# Reshaping a Nanobody Interface on a DUF1353 Domain-Containing Protein

The target is a DUF1353 domain-containing protein, and the binder is a nanobody; residues are numbered sequentially along each chain.

Target sequence: MSDNGSFSGTPKTEWLIDESGKDRDMKLLEDFSYTDPDGKIWLAPISSIINGASIPRPLWITVGSPYTDDYRRASIVHDVAVRSSSTSRKEADVMFYHACLAGGCSKSQARLMYTGVRIGSWASSAIPLGRLDRIKLLFRVPFKRVTDERLLQDKFQDIASSLAELSEDATISEVDERIAVHVTQ

Starting nanobody sequence: QVQLVESGGGLVQAGGSLRLSCAASGYTSGIEVMGWFRQAPGKEREGVAAMFLRPGLLLYADSVKGRFTISRDKGKNTVYLQMDSLKPEDTATYYCAAIEFINDRRFSVHWGQGTQVTVSS

This is the structural model for those sequences.
Amino acid sequence: MSDNGSFSGTPKTEWLIDESGKDRDMKLLEDFSYTDPDGKIWLAPISSIINGASIPRPLWITVGSPYTDDYRRASIVHDVAVRSSSTSRKEADVMFYHACLAGGCSKSQARLMYTGVRIGSWASSAIPLGRLDRIKLLFRVPFKRVTDERLLQDKFQDIASSLAELSEDATISEVDERIAVHVTQ
Amino acid sequence: QVQLVESGGGLVQAGGSLRLSCAASGYTSGIEVMGWFRQAPGKEREGVAAMFLRPGLLLYADSVKGRFTISRDKGKNTVYLQMDSLKPEDTATYYCAAIEFINDRRFSVHWGQGTQVTVSS
């Protein structure tokens, strides 16, 4: 078993394309798994839908699509894990870092991919439903929600610049400290 | 003591554009939402666009989505409303608001003085 864990093999998937041509999803045609360095098995069951939602789409130009071979396998198990109630988002995100390394990413690439999912976690967890309900009362009219793409891209650039200062031997804890400066504020 | 100063209102012909600015001073770290509201004569104040400052979420009233854009300067306490393809029904006094949540159910709103936008037909 490598220091970064191992995958069960090559995932078998089927592309799903809607009639509008927007958003491409994949469907798993058989079970696929990642075994992490501690021996924990991260299962993506047959028929799971993989949509790349772990990394916000506005960051895909900068970070790369989650369907690229080097981190595609990591993205498959991560997409499933983040929808599970049995693990914390932070545990799934740390697994993703190690799975990216196991899939062939350099430490530099894995840190940037990890930053992408940490921004995704921050963005998705930041608004309690009650607060949105209170804003709805103040608005008095129907409204649409839209992702602030520029904010997400600016956060990523600031973190990436900070991570470039780290040595190759830096731990994920040191990476987290740099990320925390920009996403918890 | 948050103070909000709007600018950029005026008179414009239908189809035209205006850009409103709102500068916050005395700003507390508790402000989580900044946004734009408007009130036309004889109507109640309604939301136009809002921005959750930390999570990167924007809100647009259905009537202005695609025509109006809310934005802010990086690292500054200034929020903008770019208003394109203006219509006579957009005529109103536009107010900047800063929203502080006390908890998930209670909030306070700090209002600016308002700036008039008039769109001639």
């Amino acid at each position: 078993m490598s220091d970064n864990g191992s995958f069960s093999g090559t995932p078998k998937t089927e592309w799903l394309i809607d009639e509008s041509g927007k958003d491409r999803d994949m469907k798993l045609l058989e079970d696929f798994s990642y075994t992490d360095p501690d021996g924990k098995i991260w299962l993506a069951p047959i028929s799971s839908i993989i949509n790349g939602a772990s990394i916000p789409r506005p960051l895909w130009i900068t970070v790369g699509s989650p369907y690229t071979d080097d981190y595609r396998r990591a993205s498959i198990v991560h997409d499933v894990a983040v929808r599970s109630s049995s693990t914390s988002r932070k545990e799934a995100d740390v697994m993703f870092y190690h799975a990216c390394l196991a899939g062939g990413c350099s430490k530099s690439q894995a840190r940037l991919m990890y930053t992408g999912v940490r921004i995704g976690s921050w963005a998705s967890s930041a608004i309690p439903l009650g607060r949105l309900d209170r804003i709805k009362l103040l608005f008095r009219v129907p409204f649409k929600r839209v992702t602030d793409e520029r904010l997400l891209q600016d956060k990523f650039q600031d973190i990436a610049s900070s991570l470039a200062e780290l040595s190759e031997d830096a731990t994920i804890s040191e990476v987290d400290e740099r990320i925390a400066v920009h996403v918890t504020q | 003591q948050v103070q909000l100063v709007e600018s950029g209102g005026g008179l414009v012909q239908a189809g035209g554009s205006l850009r409103l600015s709102c500068a916050a001073s005395g700003y507390t770290s508790g402000i989580e939402v900044m946004g734009w509201f408007r009130q036309a004569p004889g109507k109640e104040r309604e939301g136009v666009a809002a921005m959750f400052l930390r999570p990167g979420l924007l809100l647009y009233a259905d009537s202005v989505k695609g025509r109006f854009t809310i934005s802010r300067d990086k690292g500054k306490n200034t929020v903008y409303l770019q208003m394109d393809s203006l219509k006579p029904e957009d005529t109103a006094t536009y107010y900047c608001a800063a929203i502080e949540f006390i908890n998930d159910r209670r909030f306070s709103v700090h209002w600016g003085q308002g700036t008039q936008v008039t769109v001639s037909s």

The structures and outcomes described here are all computed; none has been measured in the laboratory.

## Round 1: Glu32Gly + Leu59Ile

Glu32, in CDR1, formed a salt bridge with the target's Arg131. Leu59, at the end of CDR2, lay against the target's Phe143 and Arg145. The edits removed one side chain entirely and changed the shape of the other.

The variant ranked level with the starting design, which remained the current lead. Gly32 had no steady contact with the target, while Ile59 touched Phe139 and Phe143. Ile is as greasy as Leu, so the retained hydrophobic contact may have helped offset the lost charge pair.

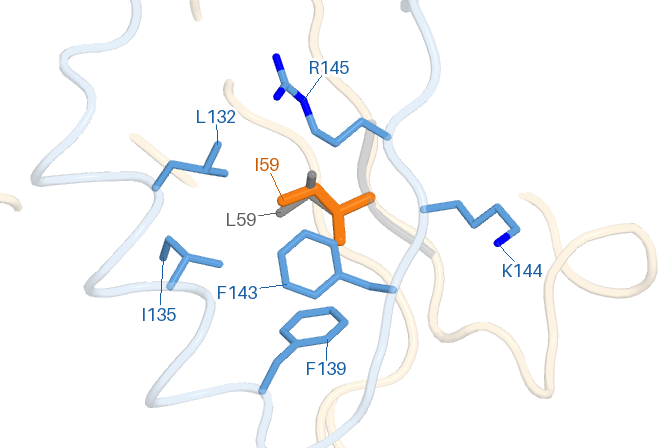
Binder edit Leu59Ile, with the old side chain in gray, the new one in orange and target residues including Phe139, Phe143 and Arg145 in blue. The close-ups each come from a single predicted structure, whose polar contacts are dashed; some don't hold up in repeat predictions, and the text doesn't count them.

## Round 2: Phe52Pro + Pro55Gly

Both positions are in CDR2. In the current lead, Phe52 rested on the target's Ile127 and Leu132, and Pro55 touched Ala126 and Ile127.

Predicted binding was essentially unchanged, so the lead stayed as it was. Pro52 kept only a slight contact with Ile127, and Gly55 only grazed Trp122, Ala126 and Leu151. Contacts from the binder's Val33, Leu57 and Asp104 also disappeared, and the binder's Arg105 came near Arg134, a residue of like charge. These losses would suggest a weaker interface, so the contacts do not explain the level result.

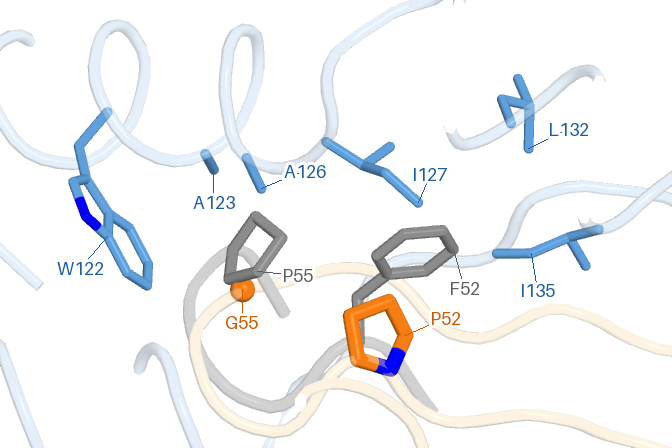
Binder edits Phe52Pro and Pro55Gly near target residues Trp122, Ala126, Ile127 and Leu132.

## Round 3: Arg105Asp

Arg105, in CDR3, had only a marginal contact with the target's Arg134. The edit replaced its positive charge with a negative one.

The calculation showed no real preference between the two, and the lead was kept. Asp105 also made only marginal contact with Arg134. Opposite charges attract, but here the contact was probably too slight for the swap to matter.

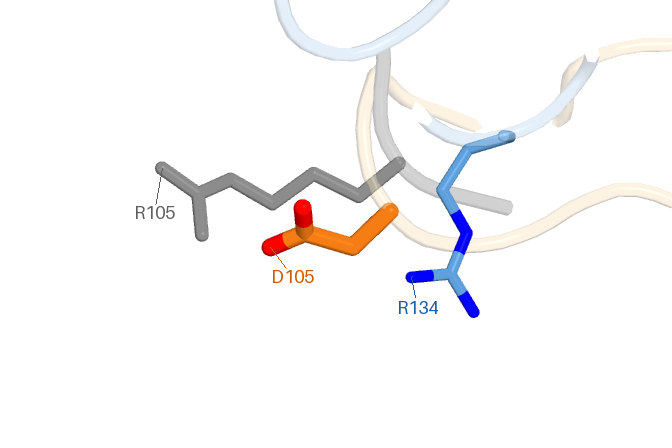
Binder edit Arg105Asp beside target residue Arg134.

## Round 4: Arg54Leu + Pro55Ile

These neighbors sit in CDR2. Arg54 lay against the target's Gln185, and Pro55 touched Ala126 and Ile127.

The pair ranked higher than the current lead and was carried forward. Leu54 made only slight contact with Trp122, while Ile55 settled against Pro128. Around them, the binder's Phe52 exchanged Ile127 for Pro128 and Ile135, and Leu59 gained Ile135; Leu57 lost Ile127 and Asp104 lost Pro128. The gain may reflect more hydrophobic contact in this region, but the edits came together, so neither can be credited alone.

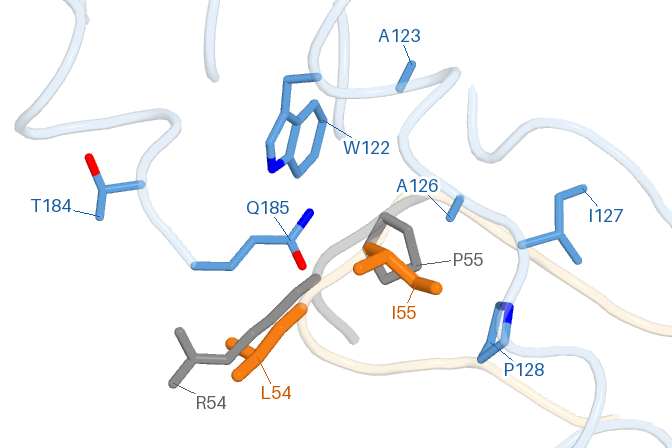
Binder edits Arg54Leu and Pro55Ile near target residues Trp122, Ala126, Ile127, Pro128 and Gln185.

## Round 5: Phe101Gln + Asp104Ala

Both residues are in CDR3. Phe101 lay against the target's Arg131 and Ile135; Asp104 touched Gly130 and formed a salt bridge with Arg131. The edits replaced an aromatic ring with a polar side chain and removed a negative charge.

The pair was strongly disfavored by the calculation, and the lead did not change. The model gave no reliable placement for the variant, so its new contacts cannot be described. Losing the ring and the charge at once is a plausible cause, though their shares cannot be separated.

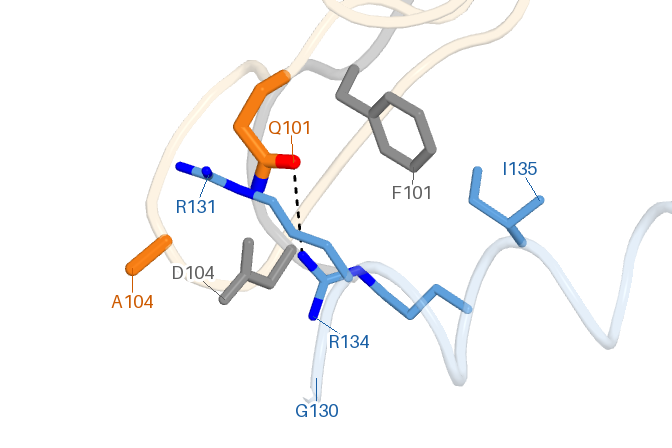
Binder edits Phe101Gln and Asp104Ala near target residues Gly130, Arg131, Arg134 and Ile135.

## Round 6: Arg105Asn + Phe107Trp

In CDR3 of the current lead, the backbone of Arg105 made a hydrogen bond to the target's Arg134. Phe107 touched Arg134 and Leu138.

The predicted affinity barely moved, and the lead was retained. Asn105 still had a hydrogen bond to Arg134, and Trp107 kept both of its predecessor's partners. The backbone of Asp104 gained a hydrogen bond to Arg134, while Phe101 lost Ile135. Trp is aromatic like Phe, which may be why the larger ring was tolerated.

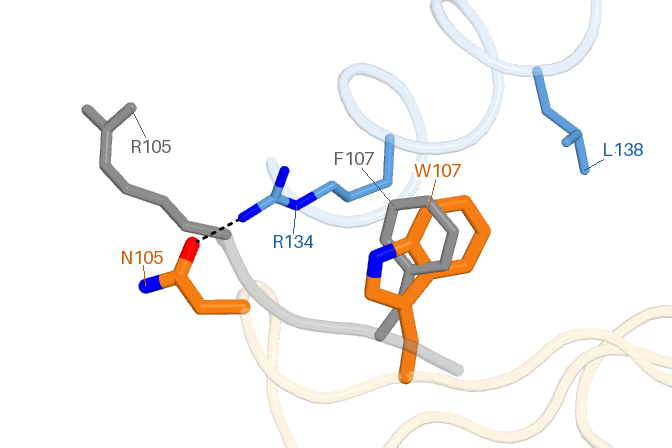
Binder edits Arg105Asn and Phe107Trp beside target residues Arg134 and Leu138.

## Round 7: Ile55Gln

This edit tested position 55 by itself. In the lead, Ile55 lay against the target's Pro128 from CDR2; Gln is similar in length but polar.

The variant ranked lower, so Ile55 stayed. Gln55 touched Ile127 instead of Pro128. Phe52 likewise moved from Pro128 to Ile127, Leu59 lost Ile135, and Asp104 exchanged Gly130 for Arg131. A polar side chain is probably a poorer match for these hydrophobic neighbors.

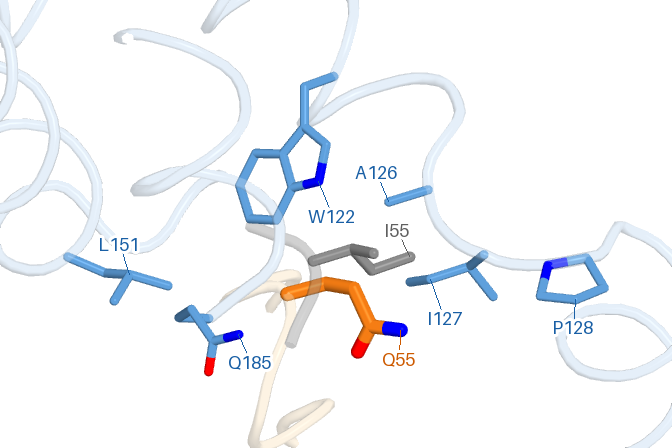
Binder edit Ile55Gln near target residues Trp122, Ala126, Ile127, Pro128 and Leu151.

## Round 8: Gly56Ala

Gly56, in CDR2, met the target through a hydrogen bond between its backbone and that of Asp148. The edit added a single methyl group.

The change was predicted to stabilize the complex, and Ala56 entered the current lead. The backbone hydrogen bond remained, and the new side chain touched Trp122, Asp148 and Leu152. The likely benefit is a little extra hydrophobic contact at no cost to the existing bond.

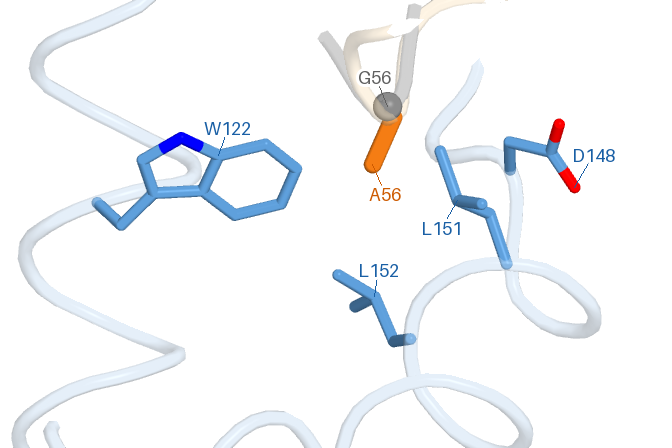
Binder edit Gly56Ala near target residues Trp122, Asp148, Leu151 and Leu152.

## Round 9: Leu59Thr + Phe101Leu

Leu59 in CDR2 touched the target's Leu132, Ile135, Phe143 and Arg145. Phe101 in CDR3 touched Arg131, Arg134 and Ile135. One edit introduced a smaller, more polar side chain; the other replaced a ring with a branched chain.

Predicted binding was far weaker, and both original residues were kept. No dependable pose emerged, leaving the new contacts unknown. Reduced hydrophobic contact is a reasonable suspicion, but this round alone cannot say which edit mattered more.

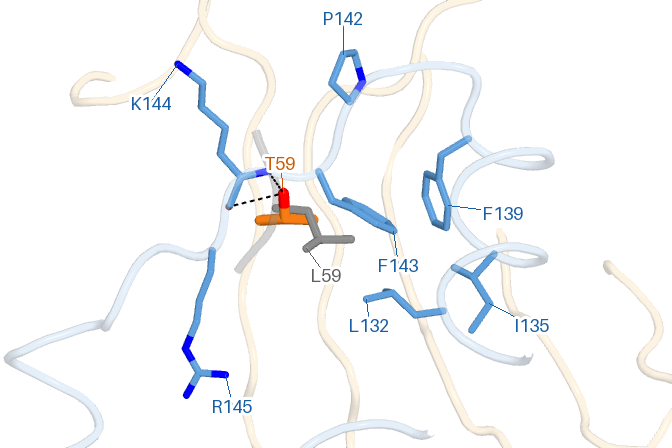
Binder edit Leu59Thr near target residues Leu132, Ile135, Phe139, Phe143 and Arg145.

## Round 10: Asp104Glu

Asp104, in CDR3, touched the target's Gly130 and formed a salt bridge with Arg131. Glu carries the same charge on a longer side chain.

The two versions ranked about equally, so Asp104 remained. In the variant, the salt bridge gave way to a hydrogen bond from the backbone of Glu104 to Arg134. That new bond may have compensated for the lost one.

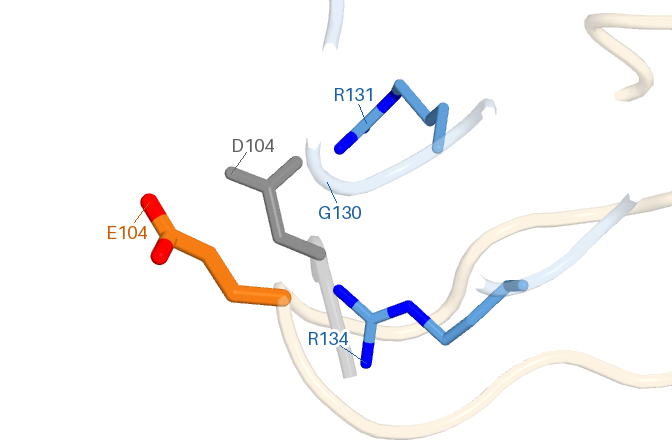
Binder edit Asp104Glu near target residues Gly130, Arg131 and Arg134.

## Round 11: Phe101Leu

Here one of the Round 9 edits appeared alone. Phe101 touched the target's Arg131, Arg134 and Ile135.

The predicted affinity was much the same as the lead's, and Phe101 was kept. Leu101 held on to Arg131 only. Elsewhere, Phe52 lost Pro128, Asp62 lost its packing against Lys144, and Asp104 lost its salt bridge with Arg131. Leu is still hydrophobic, which may partly explain the tolerance. The result also shifts suspicion for Round 9 toward Leu59Thr, or toward the two edits acting together.

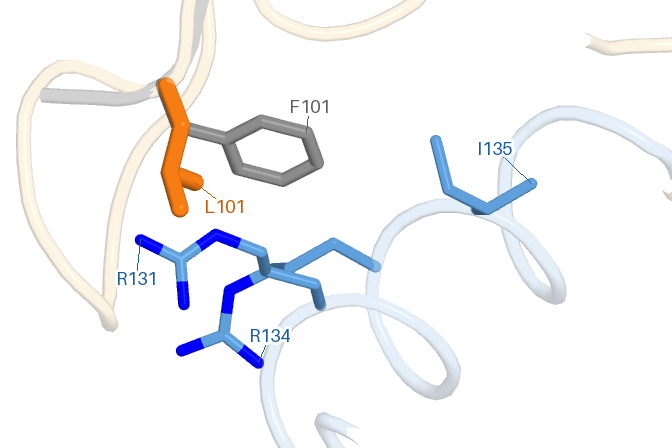
Binder edit Phe101Leu near target residues Arg131, Arg134 and Ile135.

## Round 12: Ala50Arg

Ala50, a small residue in CDR2, lay against the target's Phe139. The edit put a long, positively charged side chain there.

It was predicted to destabilize the complex severely, and the lead kept Ala50. The variant had no trustworthy pose, so no contacts can be assigned to Arg50. Its bulk and charge were probably a poor fit beside a hydrophobic ring.

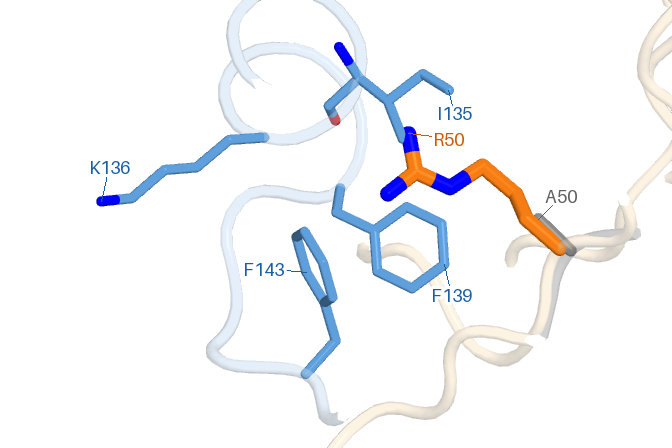
Binder edit Ala50Arg, laid onto the earlier design's pose, near target residues Ile135, Lys136, Phe139 and Phe143.

## Round 13: Arg105Gly

Position 105 returned, this time with its side chain removed. In the lead, the Arg105 backbone made a hydrogen bond to the target's Arg134.

The edit left the ranking about where it was, and Arg105 stayed. The backbone of Gly105 made the same hydrogen bond. Phe52 gained Arg131, while Asp104 lost both Gly130 and its salt bridge with Arg131. Since the bond at position 105 comes from the backbone, the side chain may simply matter little.

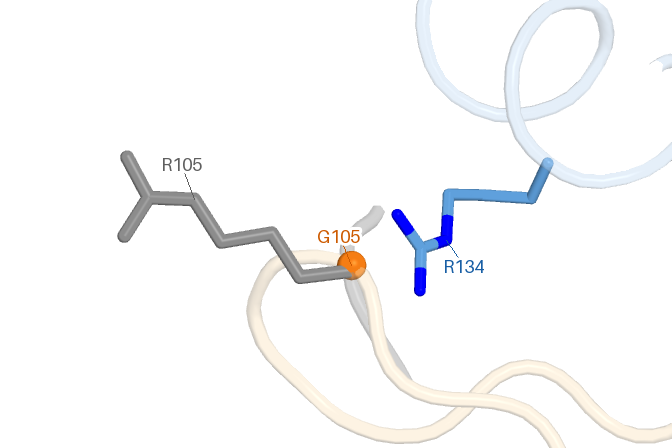
Binder edit Arg105Gly beside target residue Arg134.

## Round 14: Phe107Ile + Val109Thr

Both residues are in CDR3. Phe107 touched the target's Arg134 and Leu138, and Val109 also touched Leu138.

The calculation placed this pair level with the lead, which was unchanged. Ile107 kept Arg134 but lost Leu138, which Thr109 only skimmed. The binder's Ile99 gained Ile135, whereas Phe52 lost Pro128 and Ile135, and Leu59 lost Ile135. On balance contacts were lost, so they do not account for the level ranking.

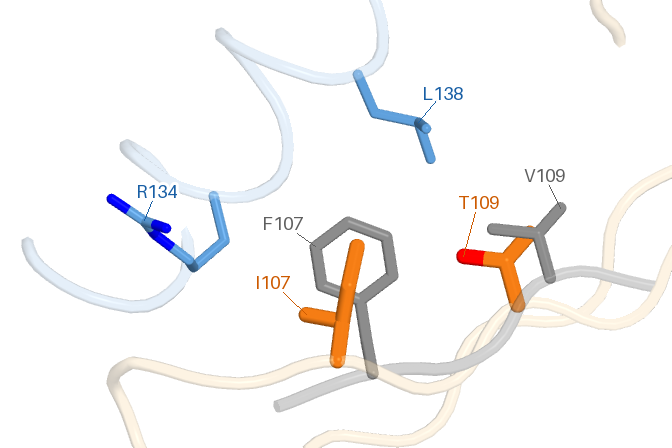
Binder edits Phe107Ile and Val109Thr beside target residues Arg134 and Leu138.

## Round 15: Leu54Glu + Leu57Ile

Leu54, in CDR2, had only a slight contact with the target's Trp122. Nearby, Leu57 touched Leu132 and Arg145.

The pair was favored by the calculation and became the current lead. Glu54 formed a salt bridge with Lys155, and Ile57 kept Arg145 but lost Leu132. Phe52 gained Arg131, and Asp62 lost its packing against Lys144. The new pairing of opposite charges is a likely contributor, but Leu57Ile was not tested separately.

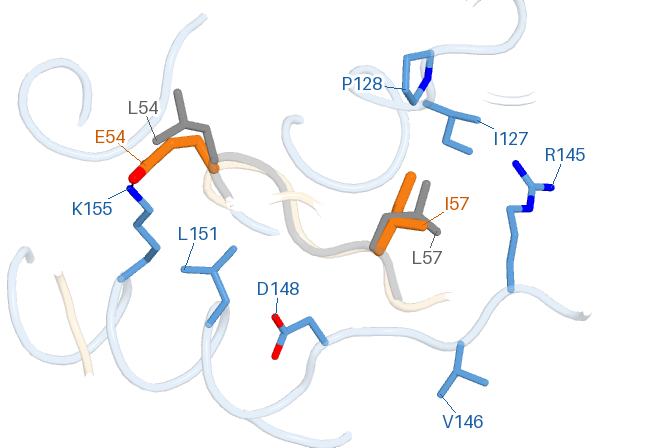
Binder edits Leu54Glu and Leu57Ile near target residues Arg145, Asp148, Leu151 and Lys155.

## The final design

The Round 15 design was the best overall and ranked far higher than the start. It carried four net changes, all in CDR2: Arg54Glu, Pro55Ile, Gly56Ala and Leu57Ile.

Final nanobody sequence: QVQLVESGGGLVQAGGSLRLSCAASGYTSGIEVMGWFRQAPGKEREGVAAMFLEIAILLYADSVKGRFTISRDKGKNTVYLQMDSLKPEDTATYYCAAIEFINDRRFSVHWGQGTQVTVSS

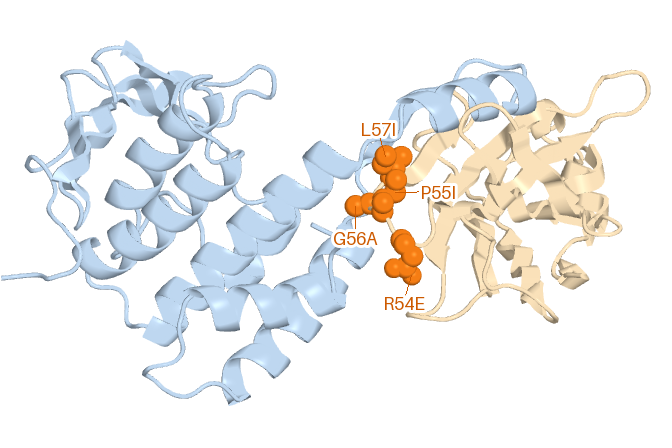
The whole final complex, with the target in pale blue, the binder in pale orange and the side chains that differ from the start as orange spheres.

## What this target wants from a binder

The predictions favor a CDR2 that is mostly hydrophobic, with a negative charge where it can reach the target's Lys155. At position 55, Ile was preferred to Gln in a direct comparison. At 56, Ala improved on Gly while keeping the backbone hydrogen bond to Asp148. Glu54 looks useful for its salt bridge, and Ile57 is compatible with it, though their effects remain joined.

Position 59 appears to need a greasy side chain: Ile was tolerated alongside Glu32Gly, while Thr was present in a severe failure that Phe101Leu alone did not reproduce. Position 50 favors a small residue such as Ala, and Arg is best avoided there.

In CDR3, position 101 accepted Leu as well as Phe, and position 104 accepted Glu as well as Asp. Combining Gln101 with Ala104 is disfavored, though which edit did the harm is unresolved. Position 105 is permissive, and 107 tolerated Trp and Ile in paired edits.

Some contacts were never challenged. These include the backbone hydrogen bonds from Gly47, Leu58, Tyr60 and Asp62 to the target, and the salt bridges from Glu44 to Arg140 and from Lys74 to Asp158. Keeping them is the cautious choice, but their importance remains untested even in the calculations.